The binder, an antibody Fv, covers a patch of strands and an adjoining loop on the NIF system FeS cluster assembly NifU C-terminal domain-containing protein from Desulfurococcaceae.

Target sequence: MALNLKELVSKAVEIYNSRRAPEAVAEVIEVKEDEVVVKFSGSFCMWCGVYDWVEDFKYVLEEVGVKSDLKEYIEPEDPQTTVRYGVFKIQSLY

Starting binder: VH: QVQLQQPGAELVKPGASVKLSCKASGYNVTYHVFNWVKQRPGQGLEWIGNIYSFDSDTHYNEKFKNKATLTVDTSSSTAYMQLSSLTSDDSAVYYCANRRDHDFYWGQGTLVTVSA VL: DIVMTQAAPSVPVTPGESVSISCRSSKSLLDGKGSSYLYWFLQRPGQSPQLLIYRASNRASGVPDRFSGSGSGTAFTLRISRVEAEDVGVYYCLQIYSLPYTFGAGTKLELK

Predicted structure:
């Protein structure tokens, strides 16, 4: 039985949320062949190191066998919206 | 560099609707925040609303929530604003603008003229 | 809604002079990280607006260093040193601190 990218990303979301919720809750927006878009919501947006909270998902992907890079980090325009988006370019599966 | 293409002008009749377009190019076109801004002739700028292309998350200035409807077509990287129940007060230039990182990119604007 | 006030509707200037344009907000635009969400735009005659300053004091790409922004919280200033003919137009401040986003009424820079 081979795990596909969608299944592996789902596992990464569960792991991420088990460690970071409710301060940051990850949600998959889109899974493409070589790219995954993830939305991060929560109070983490009001803290220091917000970029690192999003980038941490890259390392959780590595834990489930997905090598990736954070291609884009998207902030909302105003500081009152507690959402971030990460676009992860998929490099390989282990 | 992001470029935003808008049609130059629209002539419409009172009571009708018009759908204005704003096509983005020069970036990964799936991931934009489109803002819409109104400017009457000789007047200042008014923010209408914005829409996030990731998930169509949309925010309106209360003044425009019953006038404007914002949508986005991610596959064509085009944002739309529909203006309904047009009156002469709606005659203006309508800009779209896109914020990416710390930059703002503006379209050339569409002049909407509401005339019988 | 946050009200943005540009008290001067116009400012006459002679080329080579320095000028300051003021903008005040009805509420603090300062987030918890020390950034003020105040933006300055120039609209030259017949053109779309152009970003000059983001987050109160940061010059946008390609903007000459004779433009500078200062201020924090509720009071902001755009300074133009050695004004040139191409600087003529209307200067708007915009807050993107909270919805709805709001512009000041504009300050027109005119050559004497």
């Amino acid at each position: 039985m081979a795990l596909n990218l969608k299944e592996l990303v789902s596992k990464a979301v569960e792991i991420y949320n088990s460690r970071r919720a409710p301060e940051a809750v990850a949600e998959v927006i889109e899974v493409k062949e070589d790219e995954v878009v993830v939305k991060f919501s929560g109070s983490f947006c009001m803290w220091c190191g917000v970029y690192d909270w999003v980038e941490d998902f890259k390392y959780v992907l590595e834990e489930v066998g997905v090598k990736s890079d954070l291609k884009e980090y998207i902030e909302p325009e105003d500081p009152q919206t507690t959402v971030r988006y990460g676009v992860f370019k998929i490099q390989s599966l282990y | 560099q992001v470029q935003l293409q808008q049609p130059g002008a629209e002539l419409v009749k009172p009571g009708a609707s018009v759908k204005l377009s704003c096509k983005a190019s020069g970036y990964n076109v799936t991931y934009h925040v489109f803002n819409w801004v109104k400017q009457r002739p000789g007047q200042g700028l008014e923010w209408i609303g914005n829409i996030y292309s990731f998930d169509s998350d949309t925010h309106y200035n209360e003044k425009f929530k019953n006038k404007a409807t914002l949508t986005v077509d991610t596959s064509s990287s085009t944002a739309y604003m529909q203006l309904s129940s047009l009156t002469s007060d709606d005659s203006a230039v309508y800009y779209c603008a896109n914020r990416r990182d710390h930059d703002f990119y503006w379209g050339q604007g569409t002049l909407v003229t509401v005339s019988a | 809604d946050i009200v943005m006030t540009q008290a001067a509707p116009s400012v006459p200037v002679t080329p080579g002079e320095s000028v300051s344009i003021s903008c005040r907000s009805s509420k603090s635009l300062l987030d918890g990280k020390g950034s003020s969400y105040l933006y300055w735009f120039l609209q030259r005659p017949g053109q779309s607006p152009q970003l000059l300053i983001y987050r109160a004091s940061n010059r946008a790409s390609g903007v000459p260093d004779r433009f500078s922004g200062s201020g924090s919280g509720t009071a902001f200033t755009l300074r133009i040193s050695r004004v040139e003919a191409e600087d003529v137009g209307v200067y708007y401040c915009l807050q993107i601190y909270s919805l709805p986003y709001t512009f000041g009424a504009g300050t027109k820079l005119e050559l004497k």

All structures and outcomes here are a model's predictions, unverified by experiment. Binder residues carry H: (heavy) or L: (light), while target residues have no prefix. Numbering is sequential along each chain, and the parent sequence is the best design so far.

## Step 1

In which direction do Y to F at position H:31 and Y to W at position L:37 push predicted binding?

Result: Upward, and both are carried forward. H:F31 gives up a hydrogen bond to E35 but touches I74 as well as V87, a nonpolar pair that plausibly suits phenylalanine. L:W37 rests on P79, as the tyrosine does. Neither mutation can be credited alone.

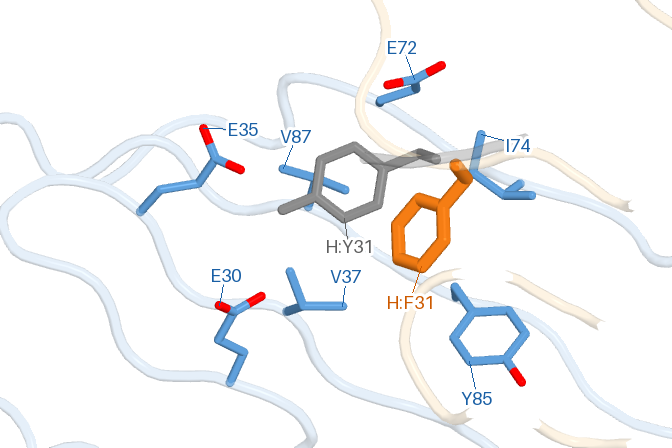
Y to F at position H:31 near E35, I74 and V87, with the old side chain gray, the new orange and target residues blue. Here and below, any dashes link polar atoms that lie close in one sampled model; the text counts only contacts that most of the models share.

## Step 2

Is the variant with Y to Q at position H:52 and Y to L at position L:97 a predicted improvement over the parent sequence?

Result: No, it is a large setback. In the parent, H:Y52 meets P76 and the E77 backbone, while L:Y97 covers P79 and Q80. The variant cannot be placed reliably, so a lost grip on this loop is only an inference.

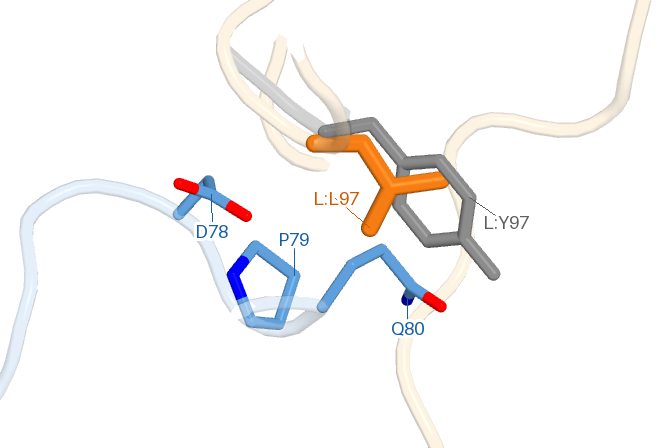
Y to L at position L:97, overlaid on the parent's pose beside D78, P79 and Q80.

## Step 3

What does V to S at position H:29 do to computed affinity?

Result: Raises it, and serine is kept. Valine makes no lasting target contact, whereas serine hydrogen-bonds to E72, the likely source of the gain.

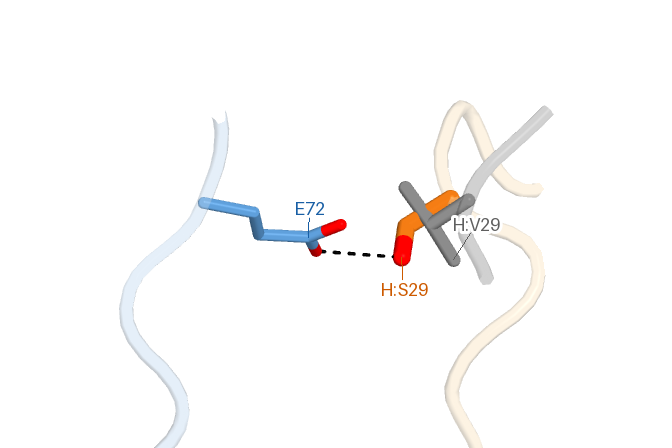
V to S at position H:29, with E72.

## Step 4

How does predicted affinity change with F to I at position H:54 and L to R at position L:99?

Result: It rises, and both join the parent sequence. H:I54 keeps V37 and Y85 but releases I74 and V87. Where leucine only grazes D78, L:R99 forms a salt bridge and also hydrogen-bonds to T81. L:Y101 gains a hydrogen bond to E77. Charge pairing may help, though neither mutation is tested alone.

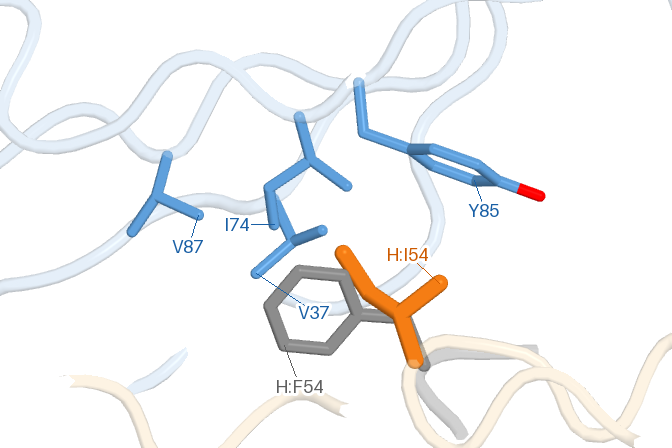
F to I at position H:54, with V37, I74, Y85 and V87.

## Step 5

Which way do D to G at position H:55 and Y to R at position L:97 push modelled binding?

Result: Downward. Glycine loses aspartate's salt bridge to K39 and hydrogen bond to Y85, while L:R97 keeps P79 but loses Q80. New contacts from H:D57 to Y85 and L:R99 to Q80 apparently fail to compensate.

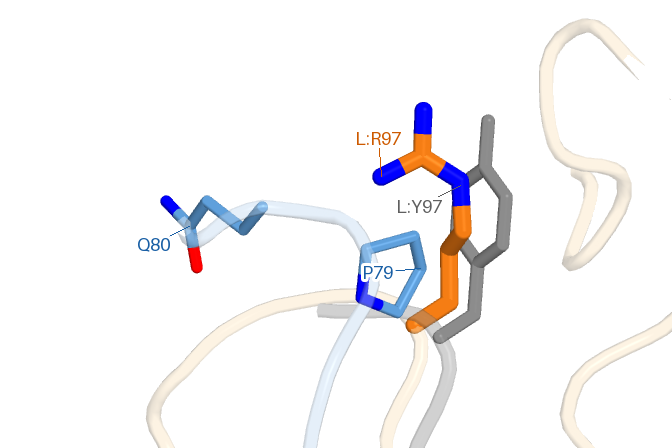
Y to R at position L:97, with P79 and Q80.

## Step 6

Are D to S at position H:55 and Y to V at position L:101 expected to improve binding?

Result: No, they set it back. Serine still hydrogen-bonds to Y85 but loses K39 and I29. Valine lacks the ring and hydroxyl with which L:Y101 holds E77 and D78. Either loss could be responsible.

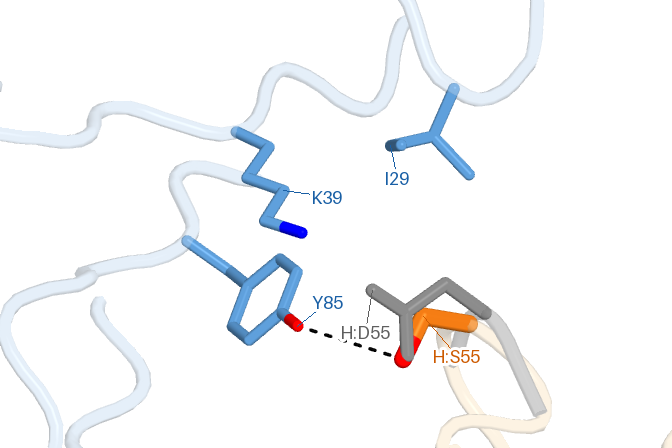
D to S at position H:55, with I29, K39 and Y85.

## Step 7

What do I to F at position H:54 and D to E at position H:55 do to predicted affinity?

Result: They lower it. Glutamate retains aspartate's partners, but H:F54 lies against E30 instead of V37 and Y85. H:N50 and H:Y52 lose their hydrogen bonds to E77, and H:Y52 leaves P76, suggesting that the bulkier pair displaces this binder loop.

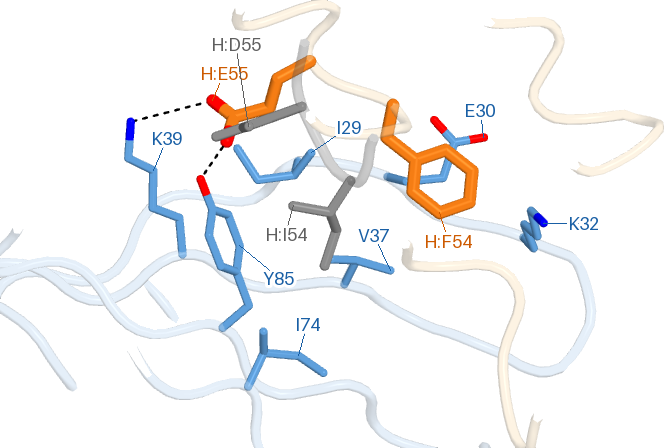
I to F at position H:54 and D to E at position H:55, with E30, V37, K39 and Y85.

## Step 8

How does predicted affinity respond to Y to I at position L:97?

Result: It holds steady, and the parent sequence stays. Isoleucine keeps P79 and loses Q80, while L:I96 gains contact with E77. The hydrogen bond to Q80 appears dispensable.

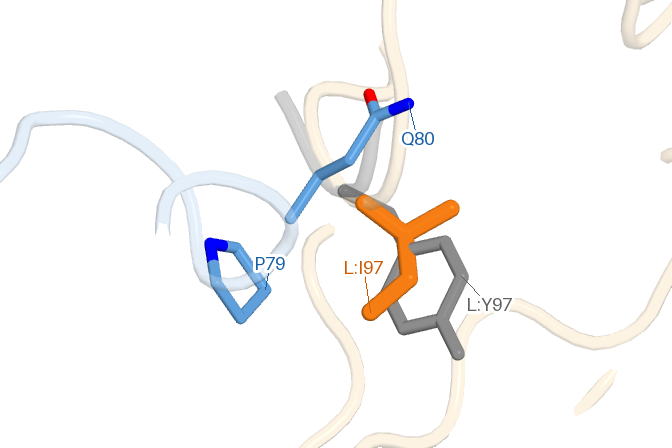
Y to I at position L:97, with P79 and Q80.

## Step 9

In which direction does Y to K at position H:52 push computed binding?

Result: Downward. Lysine forms a salt bridge with E77 and touches Y85, but abandons P76 and the E77 backbone. H:V33 and H:N35 also lose E77. The added charge seems a poor trade for the network around the ring.

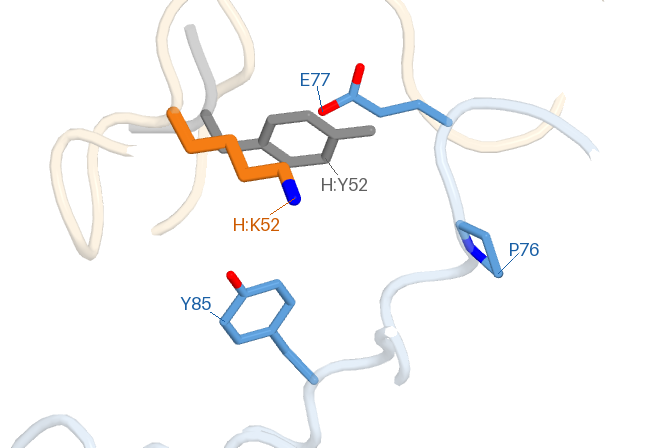
Y to K at position H:52, with P76, E77 and Y85.

## Step 10

Is the variant with I to V at position L:96 and Y to R at position L:97 a predicted improvement?

Result: No, it is on par and is not kept. Either residue at L:96 only skims the target loop. L:R97 retains P79, and L:R99 takes over contact with Q80. This points to glycine as the likelier cause of the decline in step 5.

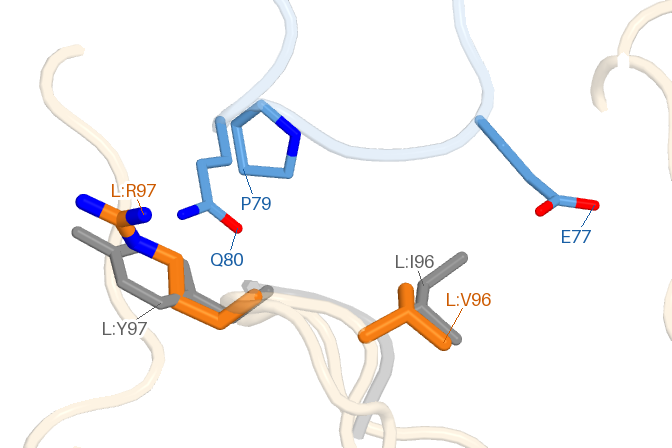
I to V at position L:96 and Y to R at position L:97, with E77, P79 and Q80.

## Step 11

What does I to Q at position L:96 do to modelled affinity?

Result: Nothing meaningful, so isoleucine stays. Both side chains hardly reach E77, D78 and P79. L:Y97 gains a backbone hydrogen bond with Q80 while L:Y101 loses its bond to E77, perhaps an even exchange.

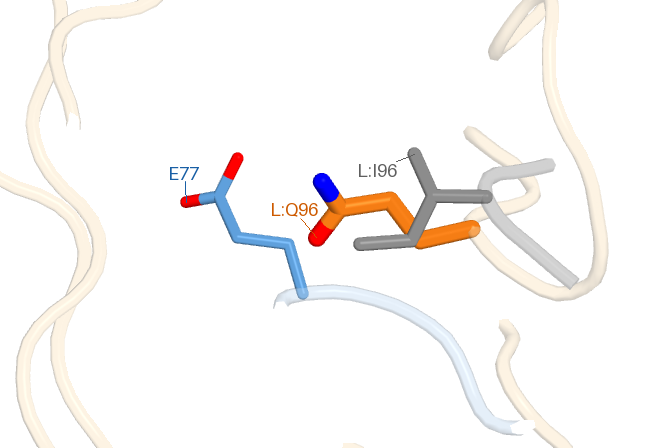
I to Q at position L:96, with E77.

## Step 12

What change in predicted affinity follows Y to K at position H:52 and D to S at position H:55?

Result: It falls sharply. Lysine again pairs with E77 while the surrounding contacts break. Serine loses K39 and only brushes I29 and Y85, and H:I54 leaves Y85. Damage at the loop and strands probably adds up.

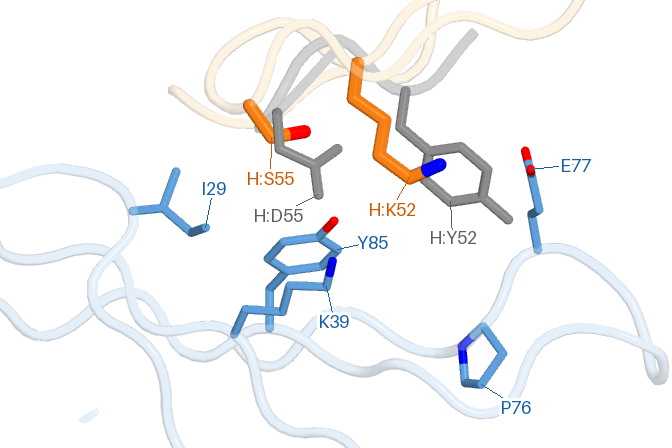
Y to K at position H:52 and D to S at position H:55, with K39, P76, E77 and Y85.

## Step 13

Which way does D to I at position H:55 push predicted binding?

Result: Steeply downward. Isoleucine touches I74 and Y85 but can neither pair with K39 nor hydrogen-bond to Y85, and H:I54 loses Y85. This lone mutation suggests that nonpolar contact cannot replace aspartate's polar bonds.

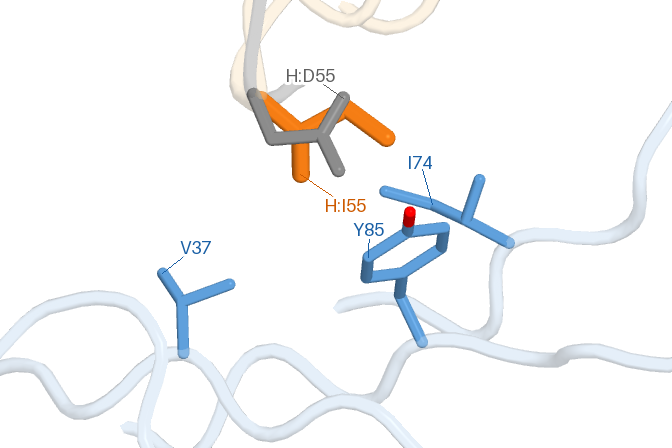
D to I at position H:55, with the parent overlaid on the new pose near V37, I74 and Y85.

## Step 14

Are S to A at position H:29 and D to P at position H:55 expected to improve on the parent sequence?

Result: No, they fare far worse. Alanine drops the E72 hydrogen bond. Proline stays against I29 and Y85 without aspartate's polar bonds, and may also strain the backbone. H:I54 again leaves Y85.

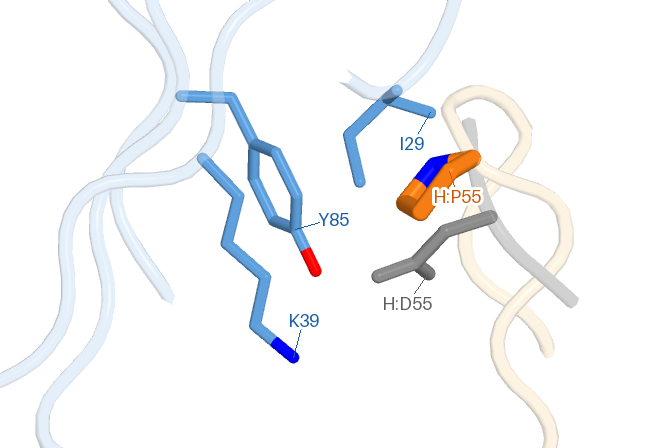
D to P at position H:55, with I29, K39 and Y85.

## Step 15

What do I to Y at position H:54 and Y to W at position L:101 do to computed affinity?

Result: They lower it greatly. H:Y54 keeps V37 but trades Y85 for I29 and E30. L:W101 loses D78 and scarcely reaches E77. H:N50 and H:Y52 lose the same contacts as in step 7, so excess bulk may be disturbing the fit.

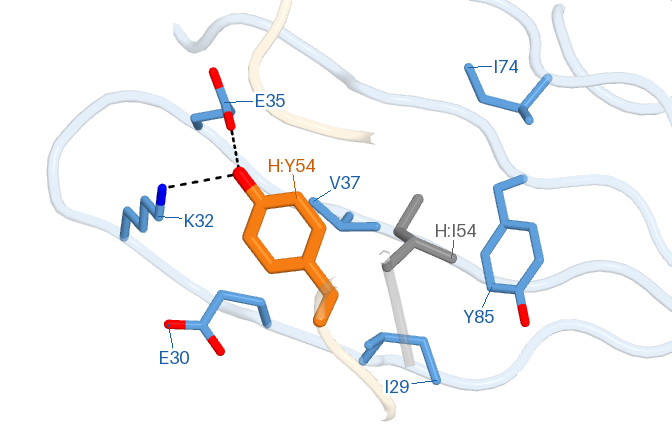
I to Y at position H:54, with I29, E30, V37 and Y85.

## What the target wants

The best design comes from step 4 and carries H:S29, H:F31, H:I54, L:W37 and L:R99. It is predicted to bind far better than the start, with moderate confidence in its modelled interface.

Final binder: VH: QVQLQQPGAELVKPGASVKLSCKASGYNSTFHVFNWVKQRPGQGLEWIGNIYSIDSDTHYNEKFKNKATLTVDTSSSTAYMQLSSLTSDDSAVYYCANRRDHDFYWGQGTLVTVSA VL: DIVMTQAAPSVPVTPGESVSISCRSSKSLLDGKGSSWLYWFLQRPGQSPQLLIYRASNRASGVPDRFSGSGSGTAFTLRISRVEAEDVGVYYCLQIYSRPYTFGAGTKLELK

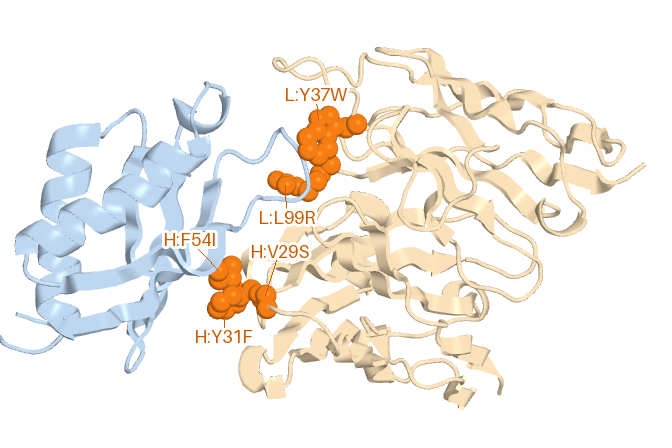
The final complex, with the target pale blue, the binder pale orange and mutated side chains as orange spheres.

On the strands, the predictions favor aspartate at H:55 for K39 and Y85, and a small hydrogen-bond donor at H:29 for E72. Nonpolar H:F31 and H:I54 cover V37, I74, Y85 and V87, though each arrives alongside another mutation.

On the loop, they favor tyrosines at H:52 and L:101, which hold E77 together with H:N35 and H:N50, plus arginine at L:99 for D78 and an aromatic ring at L:37 for P79. These light-chain preferences also rest on paired mutations. L:96 and L:97 tolerate some variety.

The predictions argue against replacing H:D55, exchanging the H:Y52 ring for a flexible polar side chain, or adding bulk at H:54 together with H:55 or L:101.